Researcher: The target is a peptidoglycan-binding protein from Actinomycetes, or possibly one domain of it, and the binder is a 91-residue minibinder.

Target: MRRLRVSAGLLVATAAMAVAGAPMAHASGNESPQYWNPICLAHGSQNWTVDGGTIPVPTEQLQYGNPYGTADCVEFLQALLGIPEDGSFGPQTNAAVRSFQQANLVRGYCGPVDGIVGPRTWFCLMAQN

Starting binder: SPEEKRARVALTRRLLAFVERRADELGIDLSDPKVKRAMMRAYVVYEELLEERGAEVLPSPDAPDDAPASAAQDEVFERYFAAMLEVLRAQ

A model of the two together, with the target as the first chain:
Amino acid sequence: MRRLRVSAGLLVATAAMAVAGAPMAHASGNESPQYWNPICLAHGSQNWTVDGGTIPVPTEQLQYGNPYGTADCVEFLQALLGIPEDGSFGPQTNAAVRSFQQANLVRGYCGPVDGIVGPRTWFCLMAQN
Amino acid sequence: SPEEKRARVALTRRLLAFVERRADELGIDLSDPKVKRAMMRAYVVYEELLEERGAEVLPSPDAPDDAPASAAQDEVFERYFAAMLEVLRAQ
């Protein structure tokens, strides 16, 4: 919801920084170093551009039922989703991907709700924040 | 090639260790979203350096993370970190 409205915004927050209306998740929530992980990108990356923004996204496509993704990239995905980073694309990861895709469907460039993490879903996962 | 990918992964693990040490020395919080965004945007510089330097900087894929960095590897890490700081300051 907040993400759909402000792209992952939390709150119209506090005075100085939040006066700009960017409620960056103050959530130091899970103390997890997984917001960005260059190890996955070393397995292969491509530049992806949306709305004039370009970031390097993994070339690995991840999905349930086909374990050809590397554990490094599944862990990265799980970190971005805020779920346990066991390196296995199981039912919990699939549900989390679909929930993320559903929550971001209105943005139009984050991919369909199919549980498959391709460059569009990667972009939106990595660009949130 | 699988060997090249393993070498790139190994070098990138060393890069992350380098960044962690330098960020700690400078009091930079790597869990800060602004910093993570800067690390992501600077990754393009790292990829360009790997393409320019090629095998000169790629380690054996079996090399331990604590193996001494070559001068060429140190230069790549320093240039990446400088690019990351530049992006961070611009944010």

What is the site like?

Modeller: It combines the target's loop around Y35, W36 and P38, helical residues including I39, L41, A42 and H43, and strand residues including S45, I55 and P56. The structures, and every judgment of whether a mutation helps binding, come from computation rather than measurement.

Researcher: Does Y43W, in the binder's second helix, improve on the starting design?

Modeller: Yes, it is a predicted improvement and is carried forward. Tyrosine lies against target W36, P38, L41 and P56 and hydrogen-bonds to the backbone of A42. Tryptophan keeps that packing, extends it to A42 and hydrogen-bonds to target S45 instead. The binder repositions, losing contact with target M126 and N129, but the larger ring probably covers this nonpolar patch better.

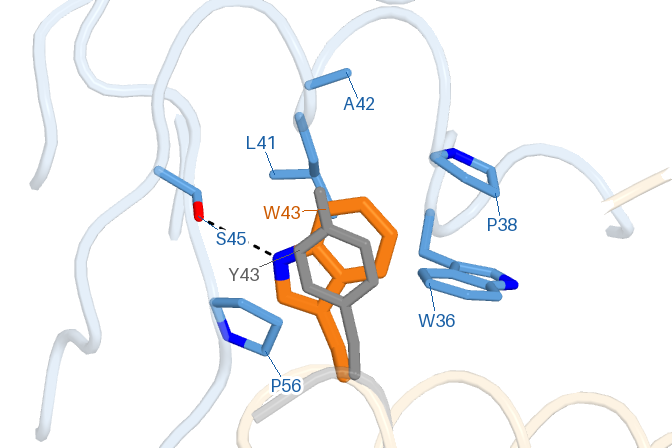
Y43W beside target W36, P38, L41, A42, S45 and P56, with the old side chain gray, the new one orange and target residues blue. Dashes in these pictures mark polar contacts in a single prediction; only those that persist from model to model count as bonds in the text.

Researcher: Is R21W, in the first helix, bad news for binding?

Modeller: Neither good nor bad, by prediction, so it is not adopted. Binder R37 picks up target Q34, but neither residue at position 21 has a lasting target contact. A large aromatic seems to add little without a partner.

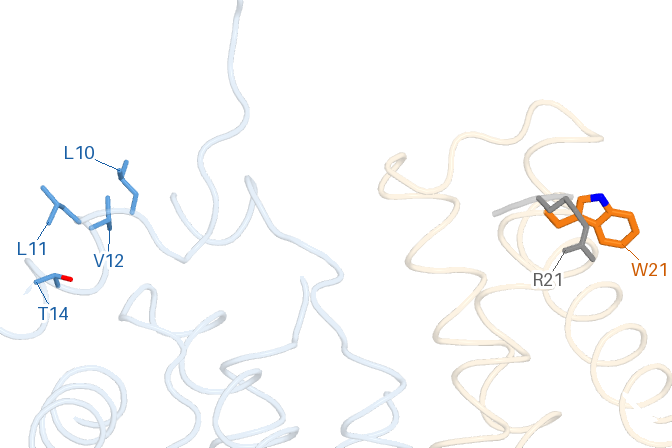
R21W with target L10, L11, V12 and T14.

Researcher: Are W43L and the loop mutation D66M together enhancing, neutral or detrimental?

Modeller: Strongly detrimental in the prediction, and the variant cannot be placed reliably on the target. Binder D66 has no stable contact to lose, whereas leucine lacks W43's broad ring and its hydrogen-bond donor for target S45. That makes W43L the likelier cause, though it is not isolated.

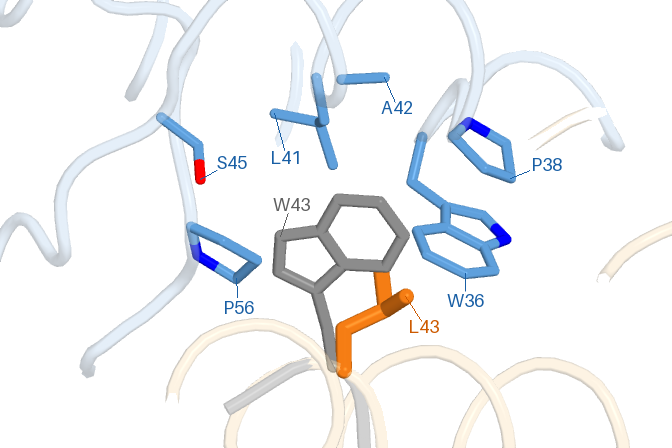
W43L, laid onto the earlier pose, with target W36, P38, L41, A42, S45 and P56.

Researcher: Do L30R, in a loop, and M84F, in the third helix, beat the best design so far?

Modeller: No, they are a predicted step backward. Neither position holds the target before or after, yet the binder moves and its W43 loses the bond to target S45. The effect may pass through the binder's own packing.

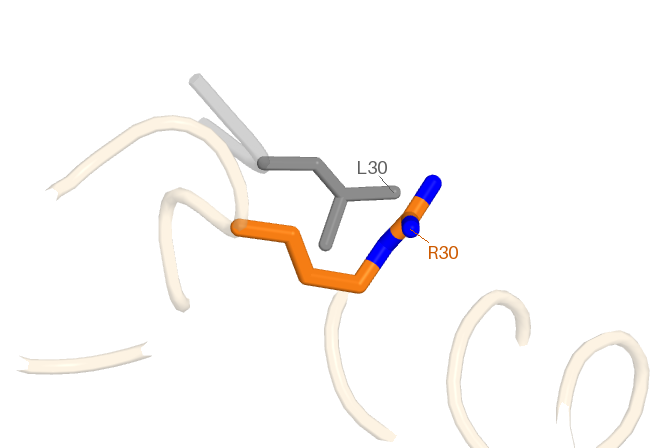
L30R, with no target residue near enough to draw.

Researcher: Is K5V in the first helix, with D65E in a loop, bad news?

Modeller: No, predicted binding is about level, and neither is kept. Lysine grazes target A42 and H43, valine settles against H43, and position 65 stays out of contact. Binder R13 gains a salt bridge to target D72, and packing grows at target W36 and M126, without evident benefit.

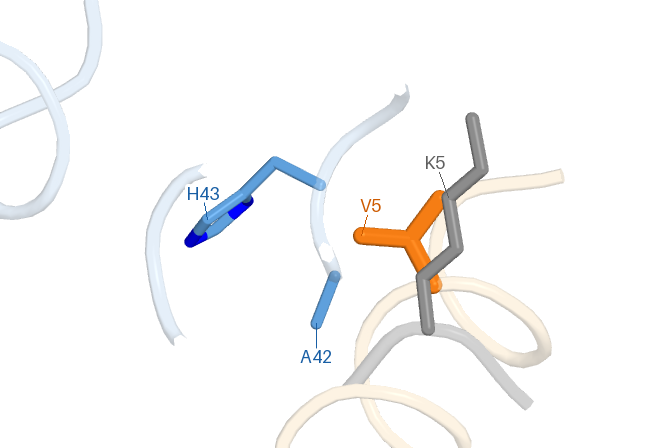
K5V with target A42 and H43.

Researcher: How would you classify K36P and V44I, in the second helix, with S60D in a loop?

Modeller: Enhancing, as modelled, and all three are carried forward. Binder V44 only brushes target N47, while the larger isoleucine rests on target P56. Binder R41 gains a hydrogen bond to the backbone of target T54. Proline, like lysine, just skims target W36, though it may steady the start of the helix, and position 60 stays uninvolved. This step cannot divide the credit.

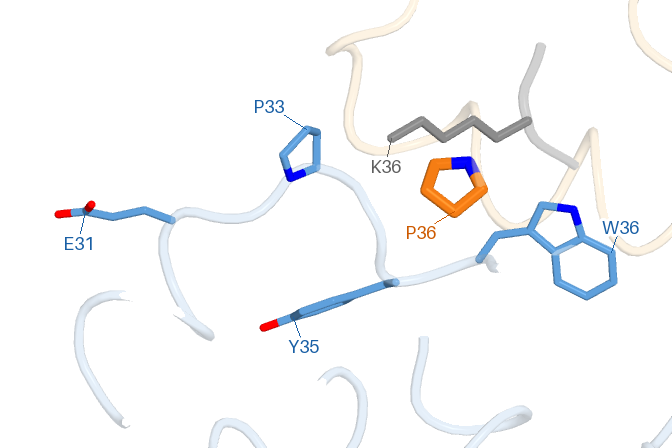
K36P with target E31, P33, Y35 and W36.

Researcher: Is V9Q in the first helix, with R37Y and M39L in the second, an improvement?

Modeller: No, it is a large predicted setback. Position 9 trades packing against target A42 and H43 for a hydrogen bond to H43. Position 37 goes from grazing target N129 to lying on I55, and leucine keeps methionine's contact with target W36 while adding P33. However, the binder shifts, breaking the hydrogen bonds from its R8 to target A42 and its E47 to target S45. The new contacts apparently cost a better overall fit.

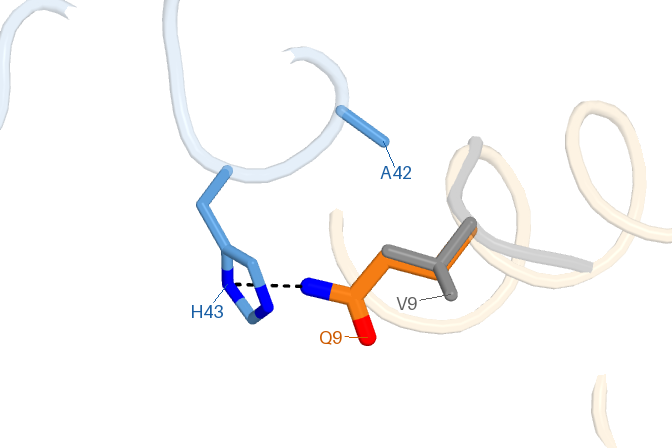
V9Q with target A42 and H43, the old binder laid onto the new pose.

Researcher: Is the reversal I44V bad news?

Modeller: Yes, predicted binding weakens, so isoleucine stays. Valine actually reaches more target residues, N47 and T54 as well as P56, and its backbone hydrogen-bonds to N47. But binder T12 and L16 leave target I39, and binder M40 leaves target I55. Isoleucine's extra carbon probably seats the binder so that both helices engage.

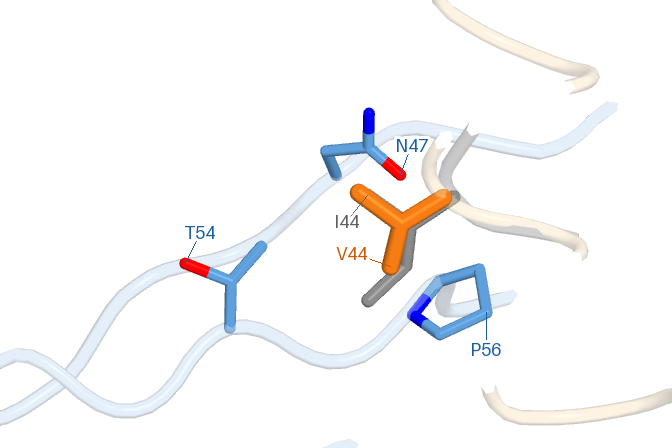
I44V with target N47, T54 and P56, the old binder laid onto the new pose.

Researcher: Where do A10L, in the first helix, and V87A, in the third, fall: enhancing, neutral or detrimental?

Modeller: They are predicted to be enhancing, and both are kept. Neither position contacts the target consistently before or after, and binder W43 loses target W36 as the binder resettles. The contacts do not explain the gain, though repacking within the binder might.

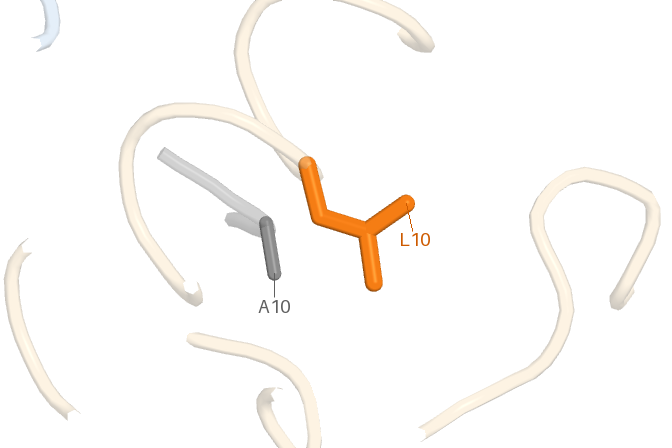
A10L, with no target residue within drawing range.

Researcher: Do E3D in the first helix, S31R in a loop and E47K in the second helix improve things?

Modeller: No, they are computed to be on par and are left out. Position 3 remains unengaged. Serine skims target Q34 and Y35, while arginine leans on Q34. Lysine loses glutamate's hydrogen bond to target S45, so that bond seems dispensable or compensated here.

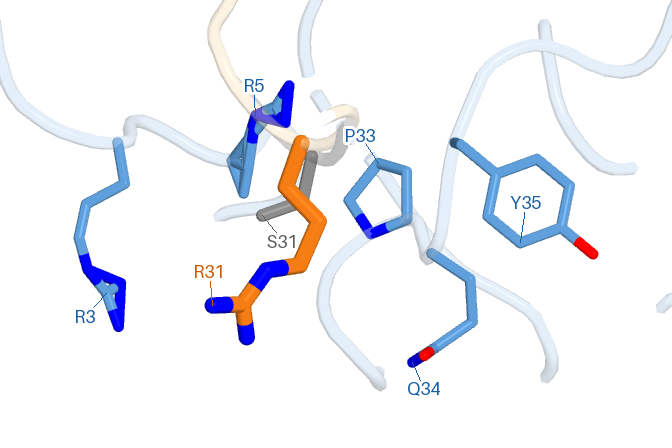
S31R with target R3, R5, P33, Q34 and Y35.

Researcher: Are K5R, P36R and R41N bad news?

Modeller: Yes, very bad news for predicted binding. Position 5 goes from grazing target H43 to hydrogen-bonding with it and forming a salt bridge with target E60. But position 36 leaves target W36 for Q34, and the shorter asparagine loses R41's bond to target T54. Binder M40 and I44 also lose target M126 and P56, respectively. Gains along the first helix seemingly cannot offset loosening the second.

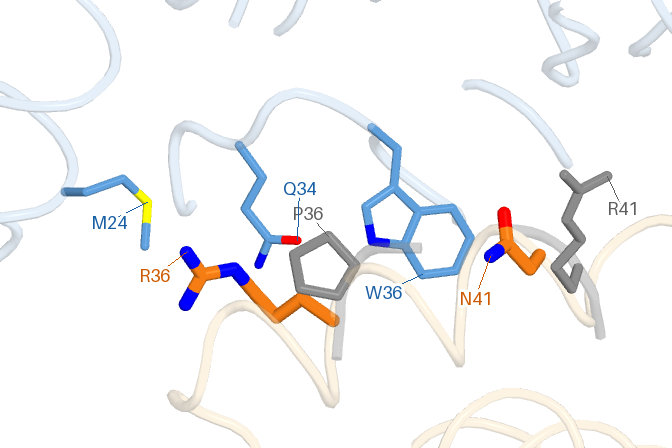
P36R and R41N with target M24, Q34 and W36, the old binder laid onto the new pose.

Researcher: How does R13K, in the first helix, classify?

Modeller: Detrimental, by prediction. Both side chains only brush target I39, so local contacts do not explain it. As the binder moves, its W43 regains target W36, but its T12, P36 and M40 lose target I39, W36 and M126, respectively.

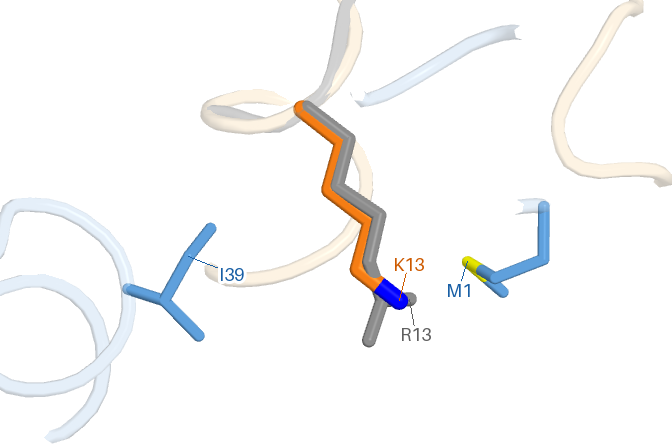
R13K with target M1 and I39, the old binder laid onto the new pose.

Researcher: Is R13K with E47K and the loop mutation A67E better than the best design so far?

Modeller: No, it is predicted to be level and is not adopted. Position 13 still skims target I39, position 47 loses its bond to target S45, and position 67 stays free. Binder R8 gains a hydrogen bond to the backbone of target H43. The cost of R13K appears to depend on the accompanying mutations.

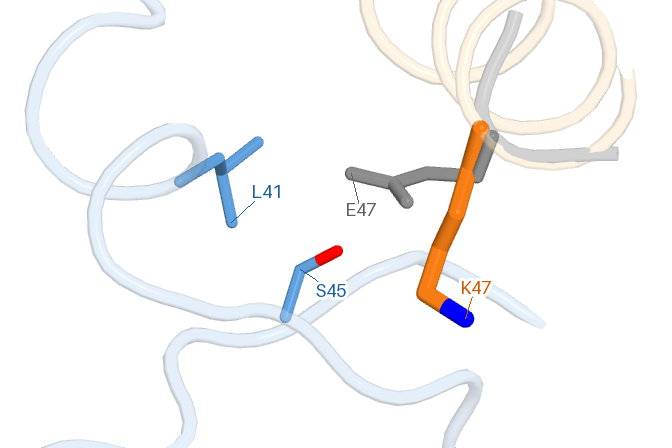
E47K with target L41 and S45.

Researcher: Is R13K with S31R and P36G bad news?

Modeller: Yes, binding is expected to fall. Lysine now rests on target I39, but binder L16 loses that contact. Position 31 goes from skimming target Q34 and Y35 to touching S32. Glycine retains little of proline's contact with target W36, although binder W43 regains it. Added flexibility may hurt, but R13K alone could account for the decline.

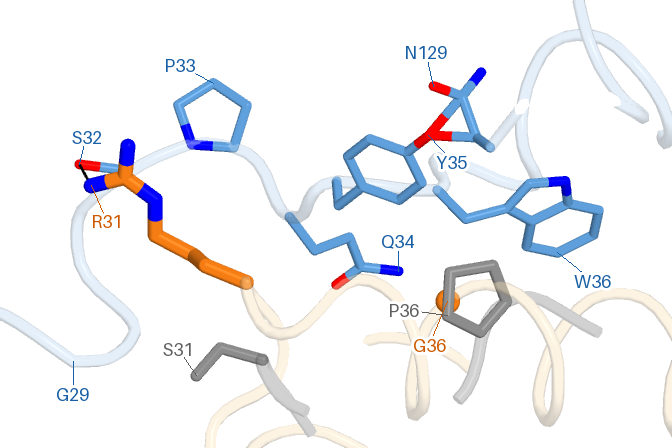
S31R and P36G with target S32, P33, Q34, Y35 and W36.

Researcher: Are M40V and E47Q, both in the second helix, enhancing, neutral or detrimental?

Modeller: Severely detrimental, as computed. Valine touches the same target residues as methionine, W36, I55, P56 and M126, while glutamine loses the bond to target S45. Since the E47K variants tolerate losing that bond, suspicion falls on M40V, though it is not isolated. Short, branched valine may fill the pocket less well and suits a helix less.

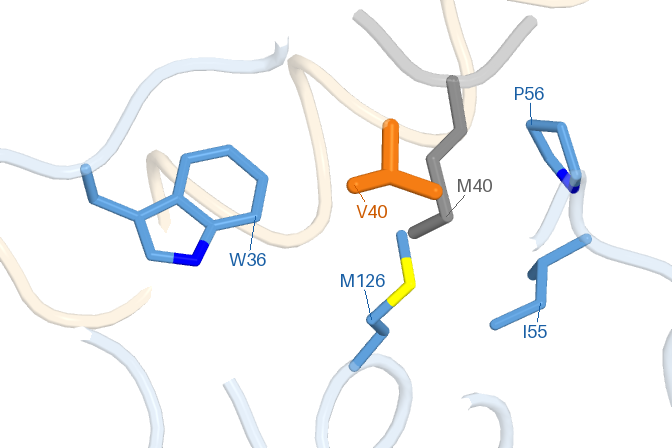
M40V with target W36, I55, P56 and M126.

Researcher: Is S31R alone an improvement?

Modeller: No, predicted binding is on par, so serine stays. Arginine replaces light contact with target Q34 and Y35 by firmer contact with Q34, which seems to matter little at this edge.

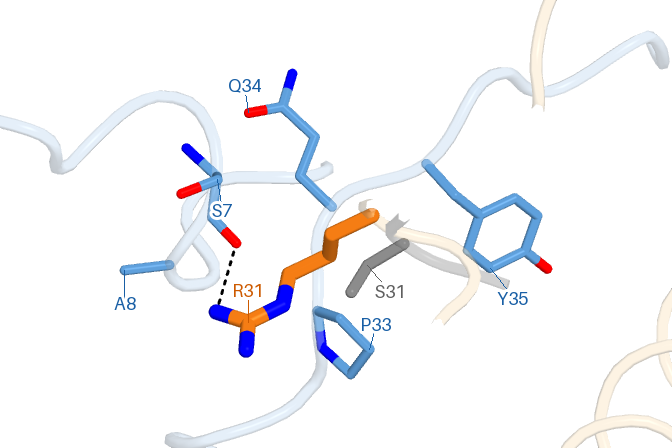
S31R with target S7, A8, P33, Q34 and Y35.

Researcher: Which design is best overall?

Modeller: The one from the A10L and V87A step, which also carries Y43W, K36P, V44I and S60D. Its interface is modelled with confidence, and it is predicted to bind far better than the start.

Final binder: SPEEKRARVLLTRRLLAFVERRADELGIDLSDPKVPRAMMRAWIVYEELLEERGAEVLPDPDAPDDAPASAAQDEVFERYFAAMLEALRAQ

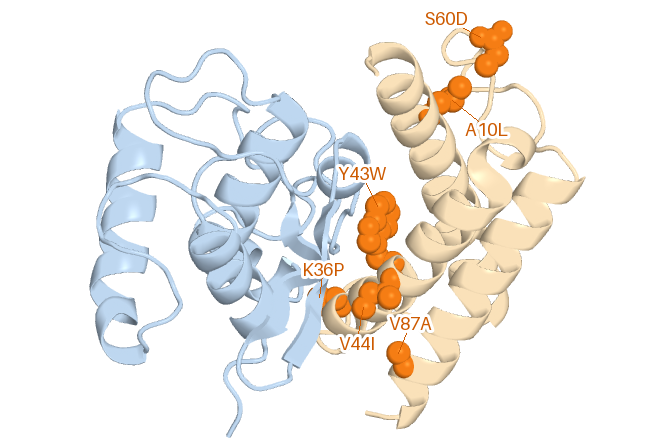
The final complex, with the target pale blue, the binder pale orange and side chains that differ from the start as orange spheres.

Researcher: What does this target want from a binder?

Modeller: The predictions favor a largely nonpolar second helix: tryptophan at 43 over target P38, L41, A42 and P56, bonding to S45, and isoleucine at 44 against target P56. With less direct evidence, they favor methionine at 40 among target W36, I55, P56 and M126, proline at 36 beside target W36, and arginine at 41 reaching target T54. On the first helix, R8, V9, T12 and L16 hold the target's stretch from P38 to H43, and arginine is the safer choice at 13. The predictions argue against shrinking positions 43 and 44, probably 40 too, and against adding peripheral polar contacts at the expense of that central packing.